Client: The target is a transcription regulator PadR N-terminal domain-containing protein from unclassified Bacteroidota: MDLLGRTEEIILLAVWRLQDDAYGVSIRKELSRRTRNDWSLGAIYAPLHRLEQKGLVSTRLGDPGEKRGGRRTVLYSLTSKGKGALMDLKAVQDSLWTGLISLKPAR

The starting design is a 91-residue minibinder: MSEREVRELLEQLEALRREMYRHFDDPERVQEAFRRAEAVGERYFALRRAAGAPGVDRAEAAAEENKDSPFHYIEFMVVQLRTHLRELEAA

Here is the predicted structure of the unmutated complex.
């Protein structure tokens, strides 16, 4: 599997944007806001699990006593490999998109 | 707690996590995996306590706070045990 899937891509982008505040609830809120869709926690955590298994995100516990959503939570970070996967996908997409916006539809 | 004990419990949690995500849209299967994960977590903290580890009560309270969702709990416990195992391997 050479390129990220769409769900993997948008979750990784949300993790990157959230930086040191990326956890399940914040990722869900960011994606819901940006995509104008409601995302369930299960729909967030299942792909996060796959991304973690692939080494594209890493996990850690938040600091003791520091709470998010009323709890000490798991924090997600974009790894070097994850950033590379995003950049590879972007390069392919840029190439495929080149020239299309100004192109008139076939009649 | 020995490295072997932590590793065995972590393996059980990882299997339960895989089961939970295989069926994440099936509430009954998610709840069953969650109940089993709670039993693993209870055993983990009991063994930590028996070993005289510091901060067990605080760590267990943090895990309890994550029981508002099976997904929050399983992710918390996996990372908790991974961190513990990593610390034992570095010692």
């Amino acid at each position: 599997m050479d390129l990220l899937g769409r769900t993997e891509e948008i979750i990784l982008l949300a993790v990157w944007r959230l930086q040191d505040d990326a956890y399940g609830v914040s990722i869900r809120k960011e994606l819901s806001r940006r995509t104008r869709n409601d995302w369930s926690l299960g729909a967030i955590y299942a792909p996060l699990h796959r991304l973690e298994q692939k080494g594209l995100v890493s996990t850690r516990l938040g600091d003791p006593g520091e709470k998010r959503g009323g709890r000490r939570t798991v924090l997600y970070s974009l790894t070097s490999k994850g950033k590379g996967a995003l950049m590879d996908l972007k390069a392919v997409q840029d190439s495929l998109w080149t020239g299309l916006i100004s192109l008139k539809p076939a009649r | 707690m020995s490295e072997r004990e932590v590793r065995e419990l972590l393996e059980q949690l990882e299997a339960l996590r895989r089961e939970m995500y295989r069926h994440f849209d099936d509430p009954e299967r998610v709840q069953e995996a969650f109940r089993r994960a709670e039993a693993v977590g209870e055993r983990y903290f009991a063994l930590r306590r028996a070993a005289g580890a510091p901060g067990v009560d605080r760590a267990e309270a943090a895990a309890e706070e994550n029981k508002d969702s099976p997904f929050h709990y399983i992710e918390f416990m996996v990372v908790q045990l991974r961190t513990h195992l990593r610390e034992l391997e570095a010692a």

How does it sit?

Consultant: Every structure and binding verdict here comes from computation, with no experimental measurement behind it. The binder's R17 and Y21 on helix 1, and F24 in the following loop, lie along the target helix bearing G42, Y45, A46, H49 and E52. Binder helix 4 spans that helix and the target's strands around L61 and V74. Binder helix 3 meets a basic target loop containing K67, R71 and R72.

Client: Binder R58, on helix 3, has no lasting contact with the target. If R58E were made, would predicted binding suffer?

Consultant: No, it is predicted to improve. E58 makes no lasting contact either, though binder F24 now reaches target A43. Replacing a positive charge with a negative one may suit the basic target loop at a distance, but the contacts don't establish a cause. R58E enters the working design.

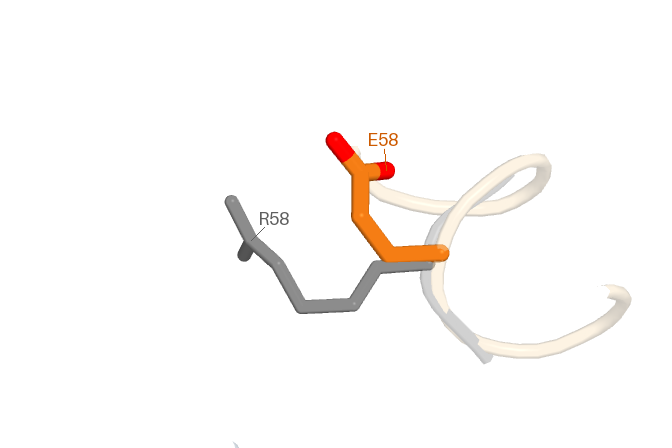
R58E, with no target residue near enough to draw; close-ups show the old side chain in gray, the new in orange and any target residues in blue. Only one of the repeated predictions is pictured each time, with dashes for its possible hydrogen bonds; the text counts only contacts that most of the models share.

Client: Binder H72, on helix 4, rests against target L41, Y45 and R71, and hydrogen-bonds to that arginine. Quick sanity check on H72D: gain, loss, or wash?

Consultant: A large predicted loss. D72 forms a salt bridge with target R71 and a hydrogen bond to target Y45, but the ring's packing disappears, and binder F24 and F71 lose contacts too. Polar links apparently cannot replace that coverage, so H72 stays.

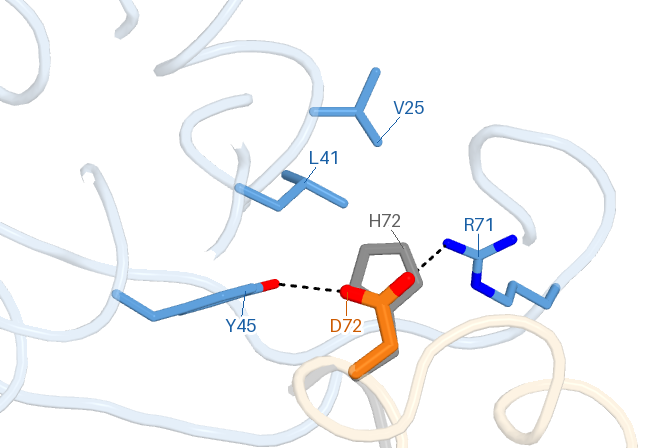
H72D with target V25, L41, Y45 and R71.

Client: On helix 3, binder E65 pairs with target K67 and leans on target R71. What happens to binding if we go with E65Q?

Consultant: It is predicted to get much weaker. Q65 still touches target R71, but the salt bridge is gone. Since glutamine is nearly the same size as glutamate, the charge is probably what matters.

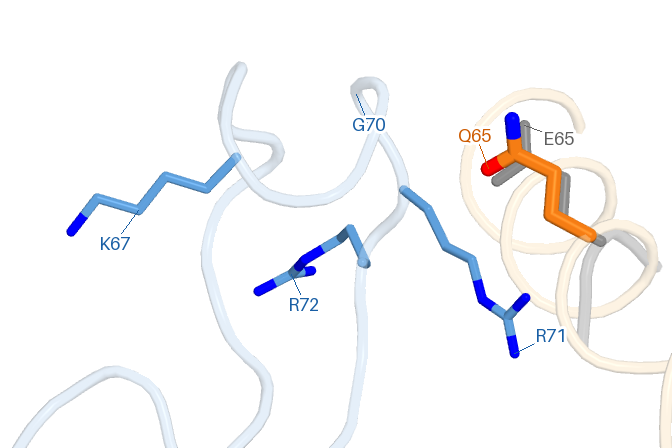
E65Q with target K67, G70, R71 and R72.

Client: Binder R82, on helix 4, forms a salt bridge with target E52. True or false: R82K would boost affinity.

Consultant: False; predicted affinity stays about level. Lysine makes the same bridge, suggesting that either positive side chain serves. Substitutions that merely tie are not carried forward.

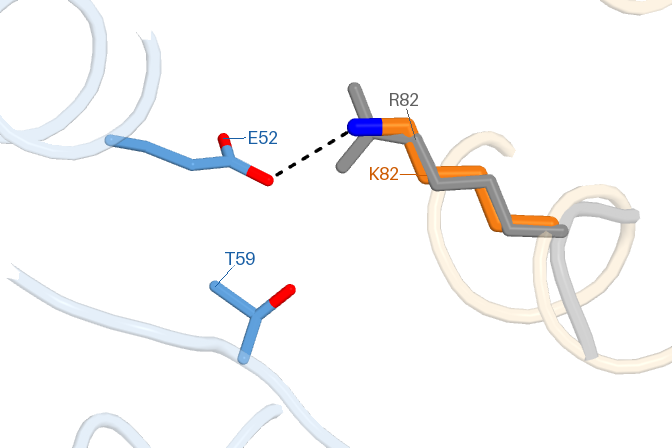
R82K with target E52 and T59.

Client: Binder V79, also on helix 4, nestles against target R60, L61 and V74. Does the V79F variant bind more tightly than the working design?

Consultant: No, far less tightly in the prediction. F79 keeps those neighbors and adds target T59, but binder R17 loses target H49 and E52, and binder E75 loses its hydrogen bond to target Y76. The bulky ring may prop the surfaces apart.

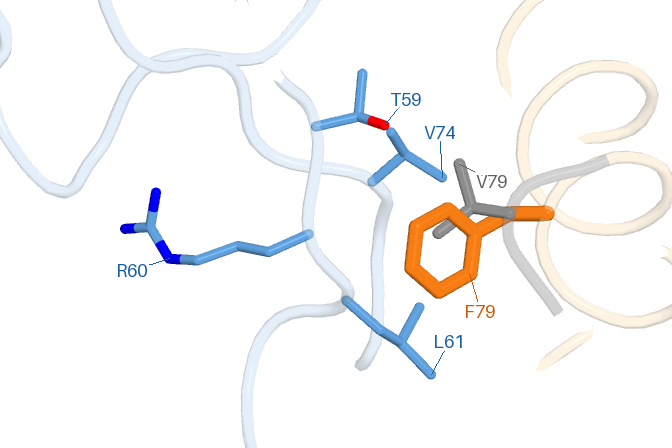
V79F with target T59, R60, L61 and V74.

Client: Next door, binder Q80 only grazes target L61. Would binding suffer with Q80P?

Consultant: Yes, predicted binding suffers badly. P80 has no stable target contact, and binder F76 and V79 lose target R72 and R60, respectively. Proline lacks the backbone hydrogen that a helix uses for bonding, so it likely distorts helix 4.

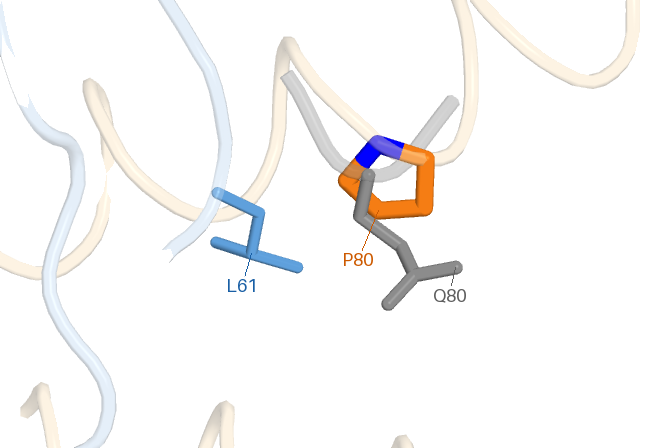
Q80P with target L61.

Client: Binder R17, on helix 1, lies against target H49, hydrogen-bonds to it and pairs with target E52. Is R17L a gain, a loss, or a wash?

Consultant: A heavy loss, as modelled. Leucine still touches target H49 but can make neither polar link. New contacts appear on binder helices 3 and 4, yet they don't seem to compensate for arginine's reach and charge.

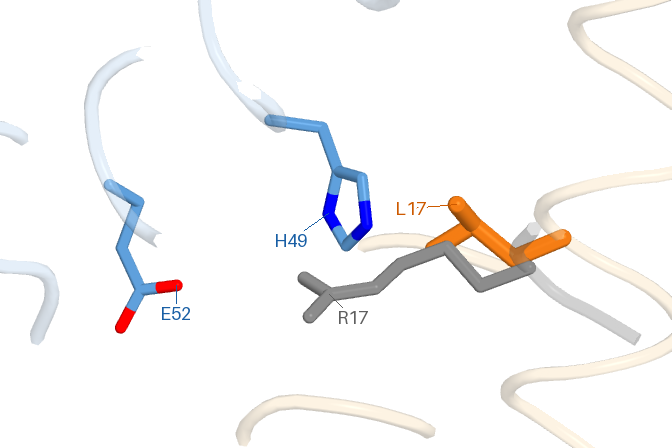
R17L with target H49 and E52.

Client: Binder N66, on helix 3, sits against target R71 and hydrogen-bonds to both it and the backbone of target R72. What does N66A do to binding?

Consultant: Predicted binding gets weaker. A66 has no persistent contact, and binder R17 loses its polar links as well. Despite new contacts nearby, the target loop is probably held less well without asparagine's amide.

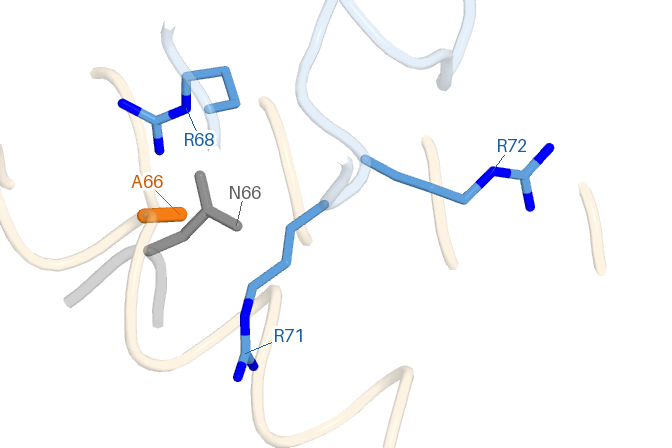
N66A with target R68, R71 and R72.

Client: Binder A62, on the same helix, just brushes target R72. True or false: A62P would raise affinity.

Consultant: False; computed affinity falls sharply. The binder shifts on the target, leaving P62 skimming target R71, while binder E65 loses that arginine and binder R17 loses its polar links. Proline plausibly disturbs helix 3 and with it the whole fit.

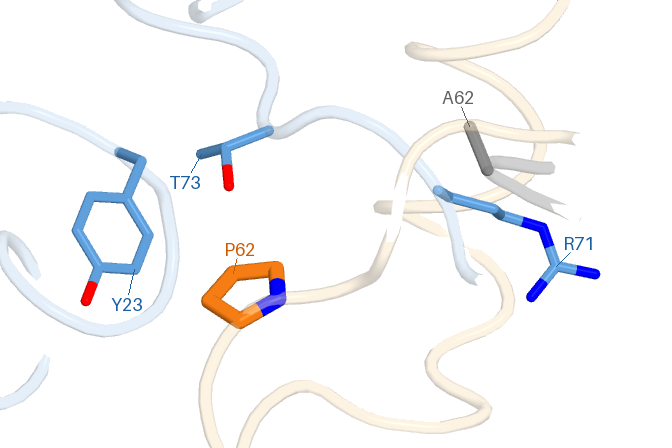
A62P, with the old binder laid onto the new pose, beside target Y23, R71 and T73.

Client: Back to binder Q80 and its glancing contact with target L61. Does Q80L bind more tightly than the working design?

Consultant: No, about as tightly, by prediction. Leucine settles against target L61 without a clear benefit. The position seems to accept polar or nonpolar side chains, which supports blaming the backbone for the proline result.

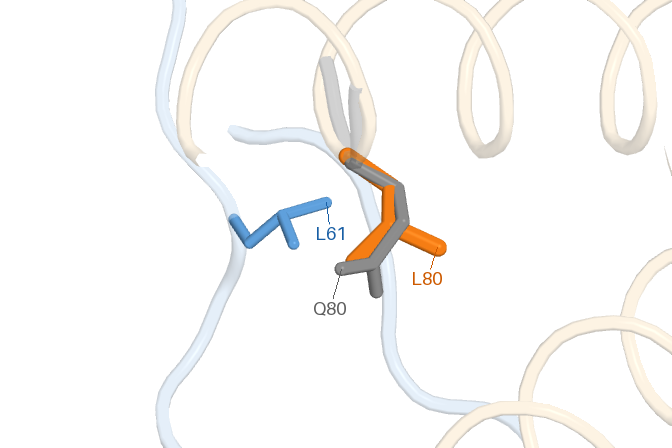
Q80L with target L61.

Client: Binder F76, on helix 4, presses against target L61 and R72. If F76Y were made, would binding suffer?

Consultant: No, it is expected to hold steady. The tyrosine meets the same target residues, so the ring presumably does the work and the hydroxyl adds little.

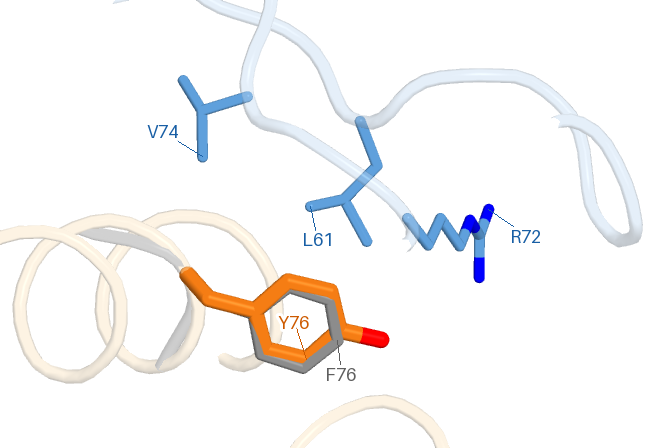
F76Y with target L61, R72 and V74.

Client: Binder A39, on helix 2, makes no regular contact with the target. Quick check on A39E: gain, loss, or wash?

Consultant: A predicted wash. E39 stays off the interface too. Set beside R58E, this suggests that extra negative charge does not help just anywhere.

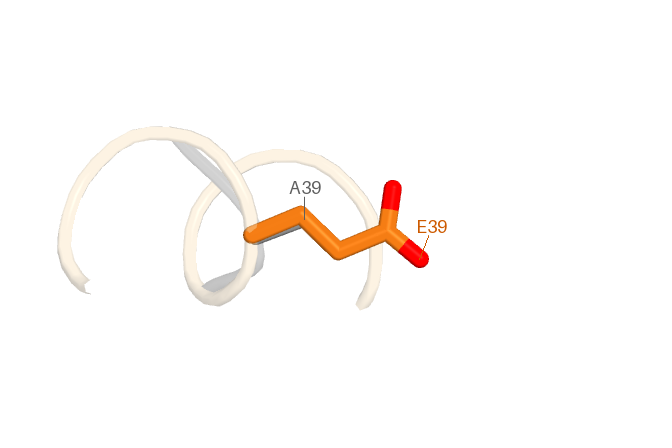
A39E, with no target residue near enough to draw.

Client: Binder Y21, on helix 1, covers target Y45, A46 and H49. What happens if we go with Y21M?

Consultant: Predicted binding improves. Methionine touches the same residues, so the contacts alone don't explain the gain. Its flexible, nonpolar chain may fit the target helix better than a rigid ring. Y21M joins R58E in the working design.

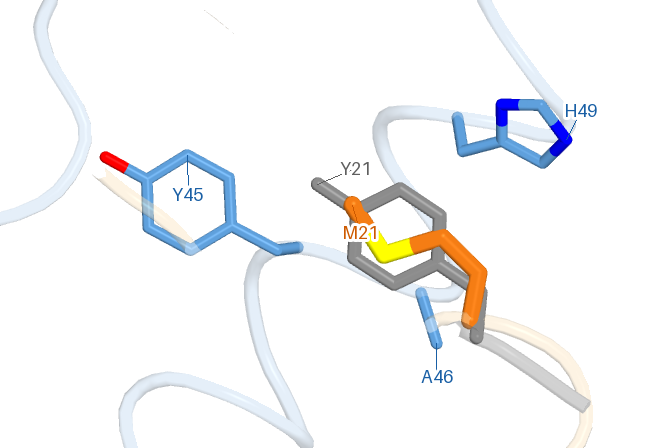
Y21M with target Y45, A46 and H49.

Client: The binder's loop residue F24 lies over target G42, A43 and A46. True or false: F24Y would boost affinity.

Consultant: False; modelled affinity is essentially level. Tyrosine covers the same patch. Those small target residues likely offer a flat surface that suits either ring.

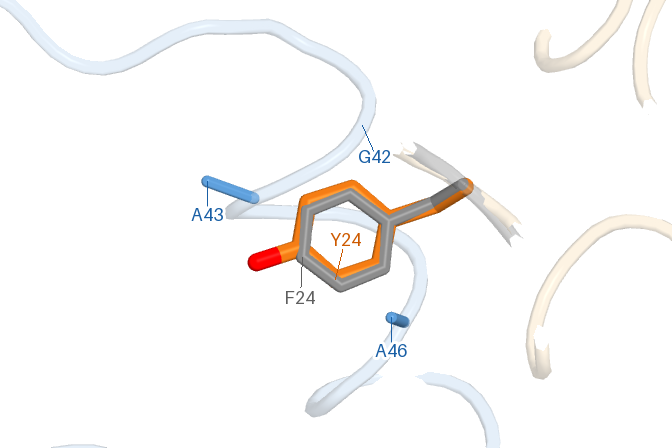
F24Y with target G42, A43 and A46.

Client: Binder E75, on helix 4, touches target Y45 and hydrogen-bonds to target Y76. Is E75Q a tighter binder than the working design?

Consultant: No, it is predicted to be about as tight. Q75 keeps both interactions and adds contact with target V74. Unlike binder position 65, this one appears not to need a charge.

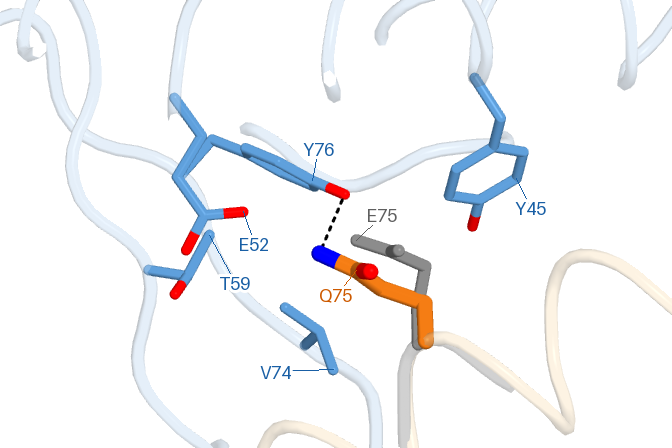
E75Q with target Y45, E52, T59, V74 and Y76.

Client: Return to binder F76, set against target L61 and R72. Would F76Q hurt binding?

Consultant: Yes, severely, in the prediction. Q76 only skims target L61, R72 and V74, and binder E65 loses its salt bridge to target K67. Given that tyrosine is tolerated, a broad ring probably helps seat both the target strand and the loop.

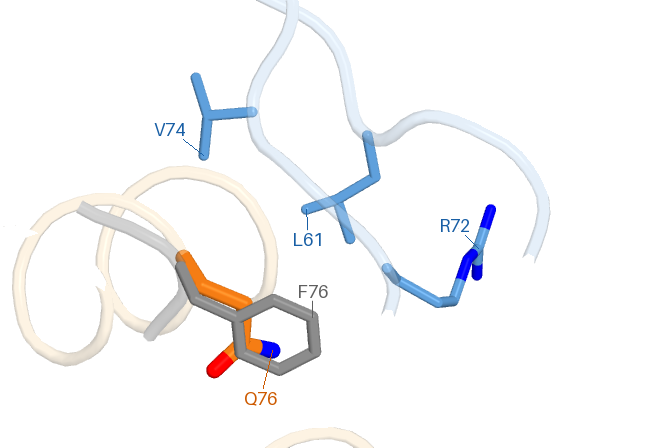
F76Q with target L61, R72 and V74.

Client: And F24L, replacing the binder ring over target G42, A43 and A46: gain, loss, or wash?

Consultant: A predicted loss. Leucine reaches only target G42, and binder F71 slips off target L41. Being nonpolar seems insufficient here, as a branched chain covers less of the patch than either flat ring.

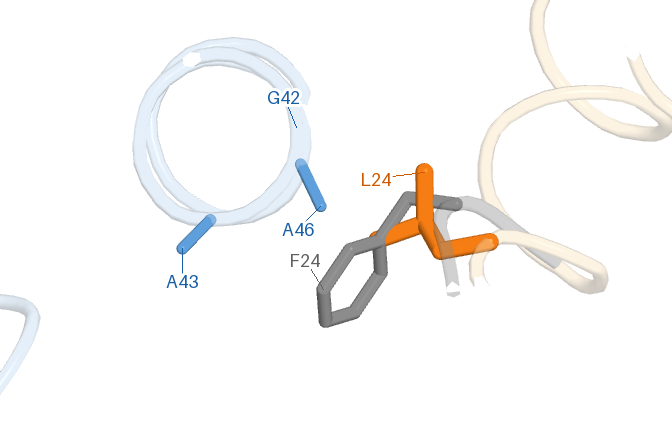
F24L with target G42, A43 and A46.

Client: Binder M21 now rests on target Y45, A46 and H49. What happens to binding with M21R?

Consultant: It becomes far weaker, as computed. R21 retains only target A46, and binder R17 loses its hydrogen bond to target H49. Arginine is flexible too, but its charge probably fits poorly on a patch that accepts methionine and tyrosine, especially one turn from binder R17.

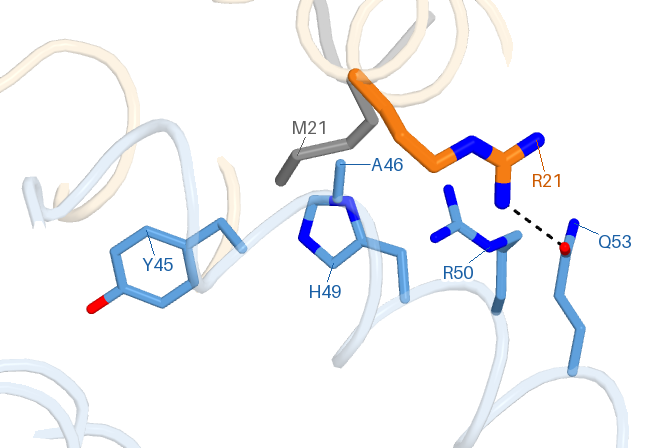
M21R with target Y45, A46, H49, R50 and Q53.

Client: Binder R18, on helix 1, has only faint contact with target H49. True or false: R18A would increase affinity.

Consultant: False; expected affinity hardly moves. Alanine has similarly faint contact with target H49, so this arginine looks dispensable, unlike its binder neighbor R17.

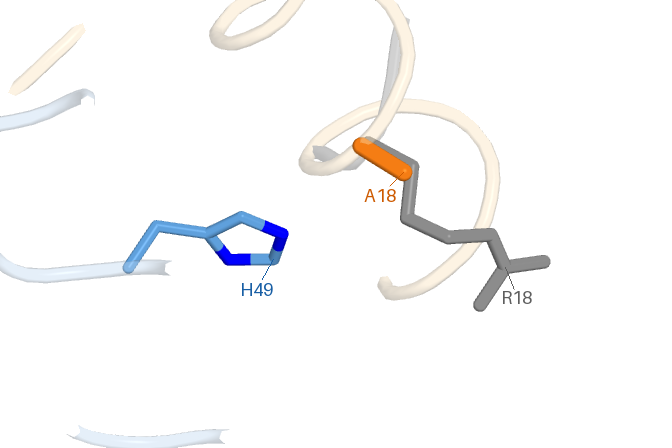
R18A with target H49.

Client: Which design comes out best overall?

Consultant: The one carrying R58E and Y21M, which is predicted to bind far better than the start and has a confidently modelled interface: MSEREVRELLEQLEALRREMMRHFDDPERVQEAFRRAEAVGERYFALRRAAGAPGVDEAEAAAEENKDSPFHYIEFMVVQLRTHLRELEAA

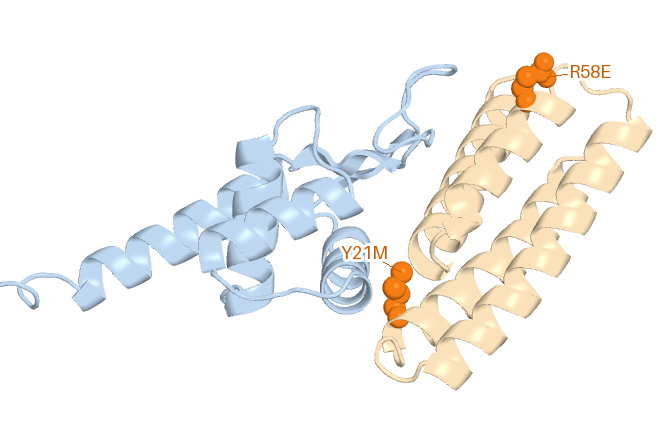
The final complex, with the target pale blue, the binder pale orange and the side chains from R58E and Y21M as orange spheres.

Client: So what does this target want from a binder?

Consultant: The predictions favor close nonpolar packing flanked by specific polar links. Against the target helix, they prefer methionine to tyrosine at binder position 21, and an aromatic ring at 24. Binder F71 and H72 cover target L41 and Y45, though F71 itself is untested. Over the target strands, they favor an aromatic ring at binder position 76 and compact valine at 79.

For the basic target loop, the predictions favor binder E65 for its charge and N66 for its hydrogen bonds, with the untested binder D68 also pairing with target R71. Glutamate at binder position 58 is preferred to arginine despite lacking direct contact. Target E52 is matched by arginine at binder position 17 and either arginine or lysine at 82. Binder positions 18, 39, 75 and 80 allow some freedom.

In the binder, the predictions argue against proline at helical positions 62 and 80, a bulky ring at 79, arginine at 21, giving up the rings at 24, 72 and 76, and removing the polar links at 17, 65 and 66.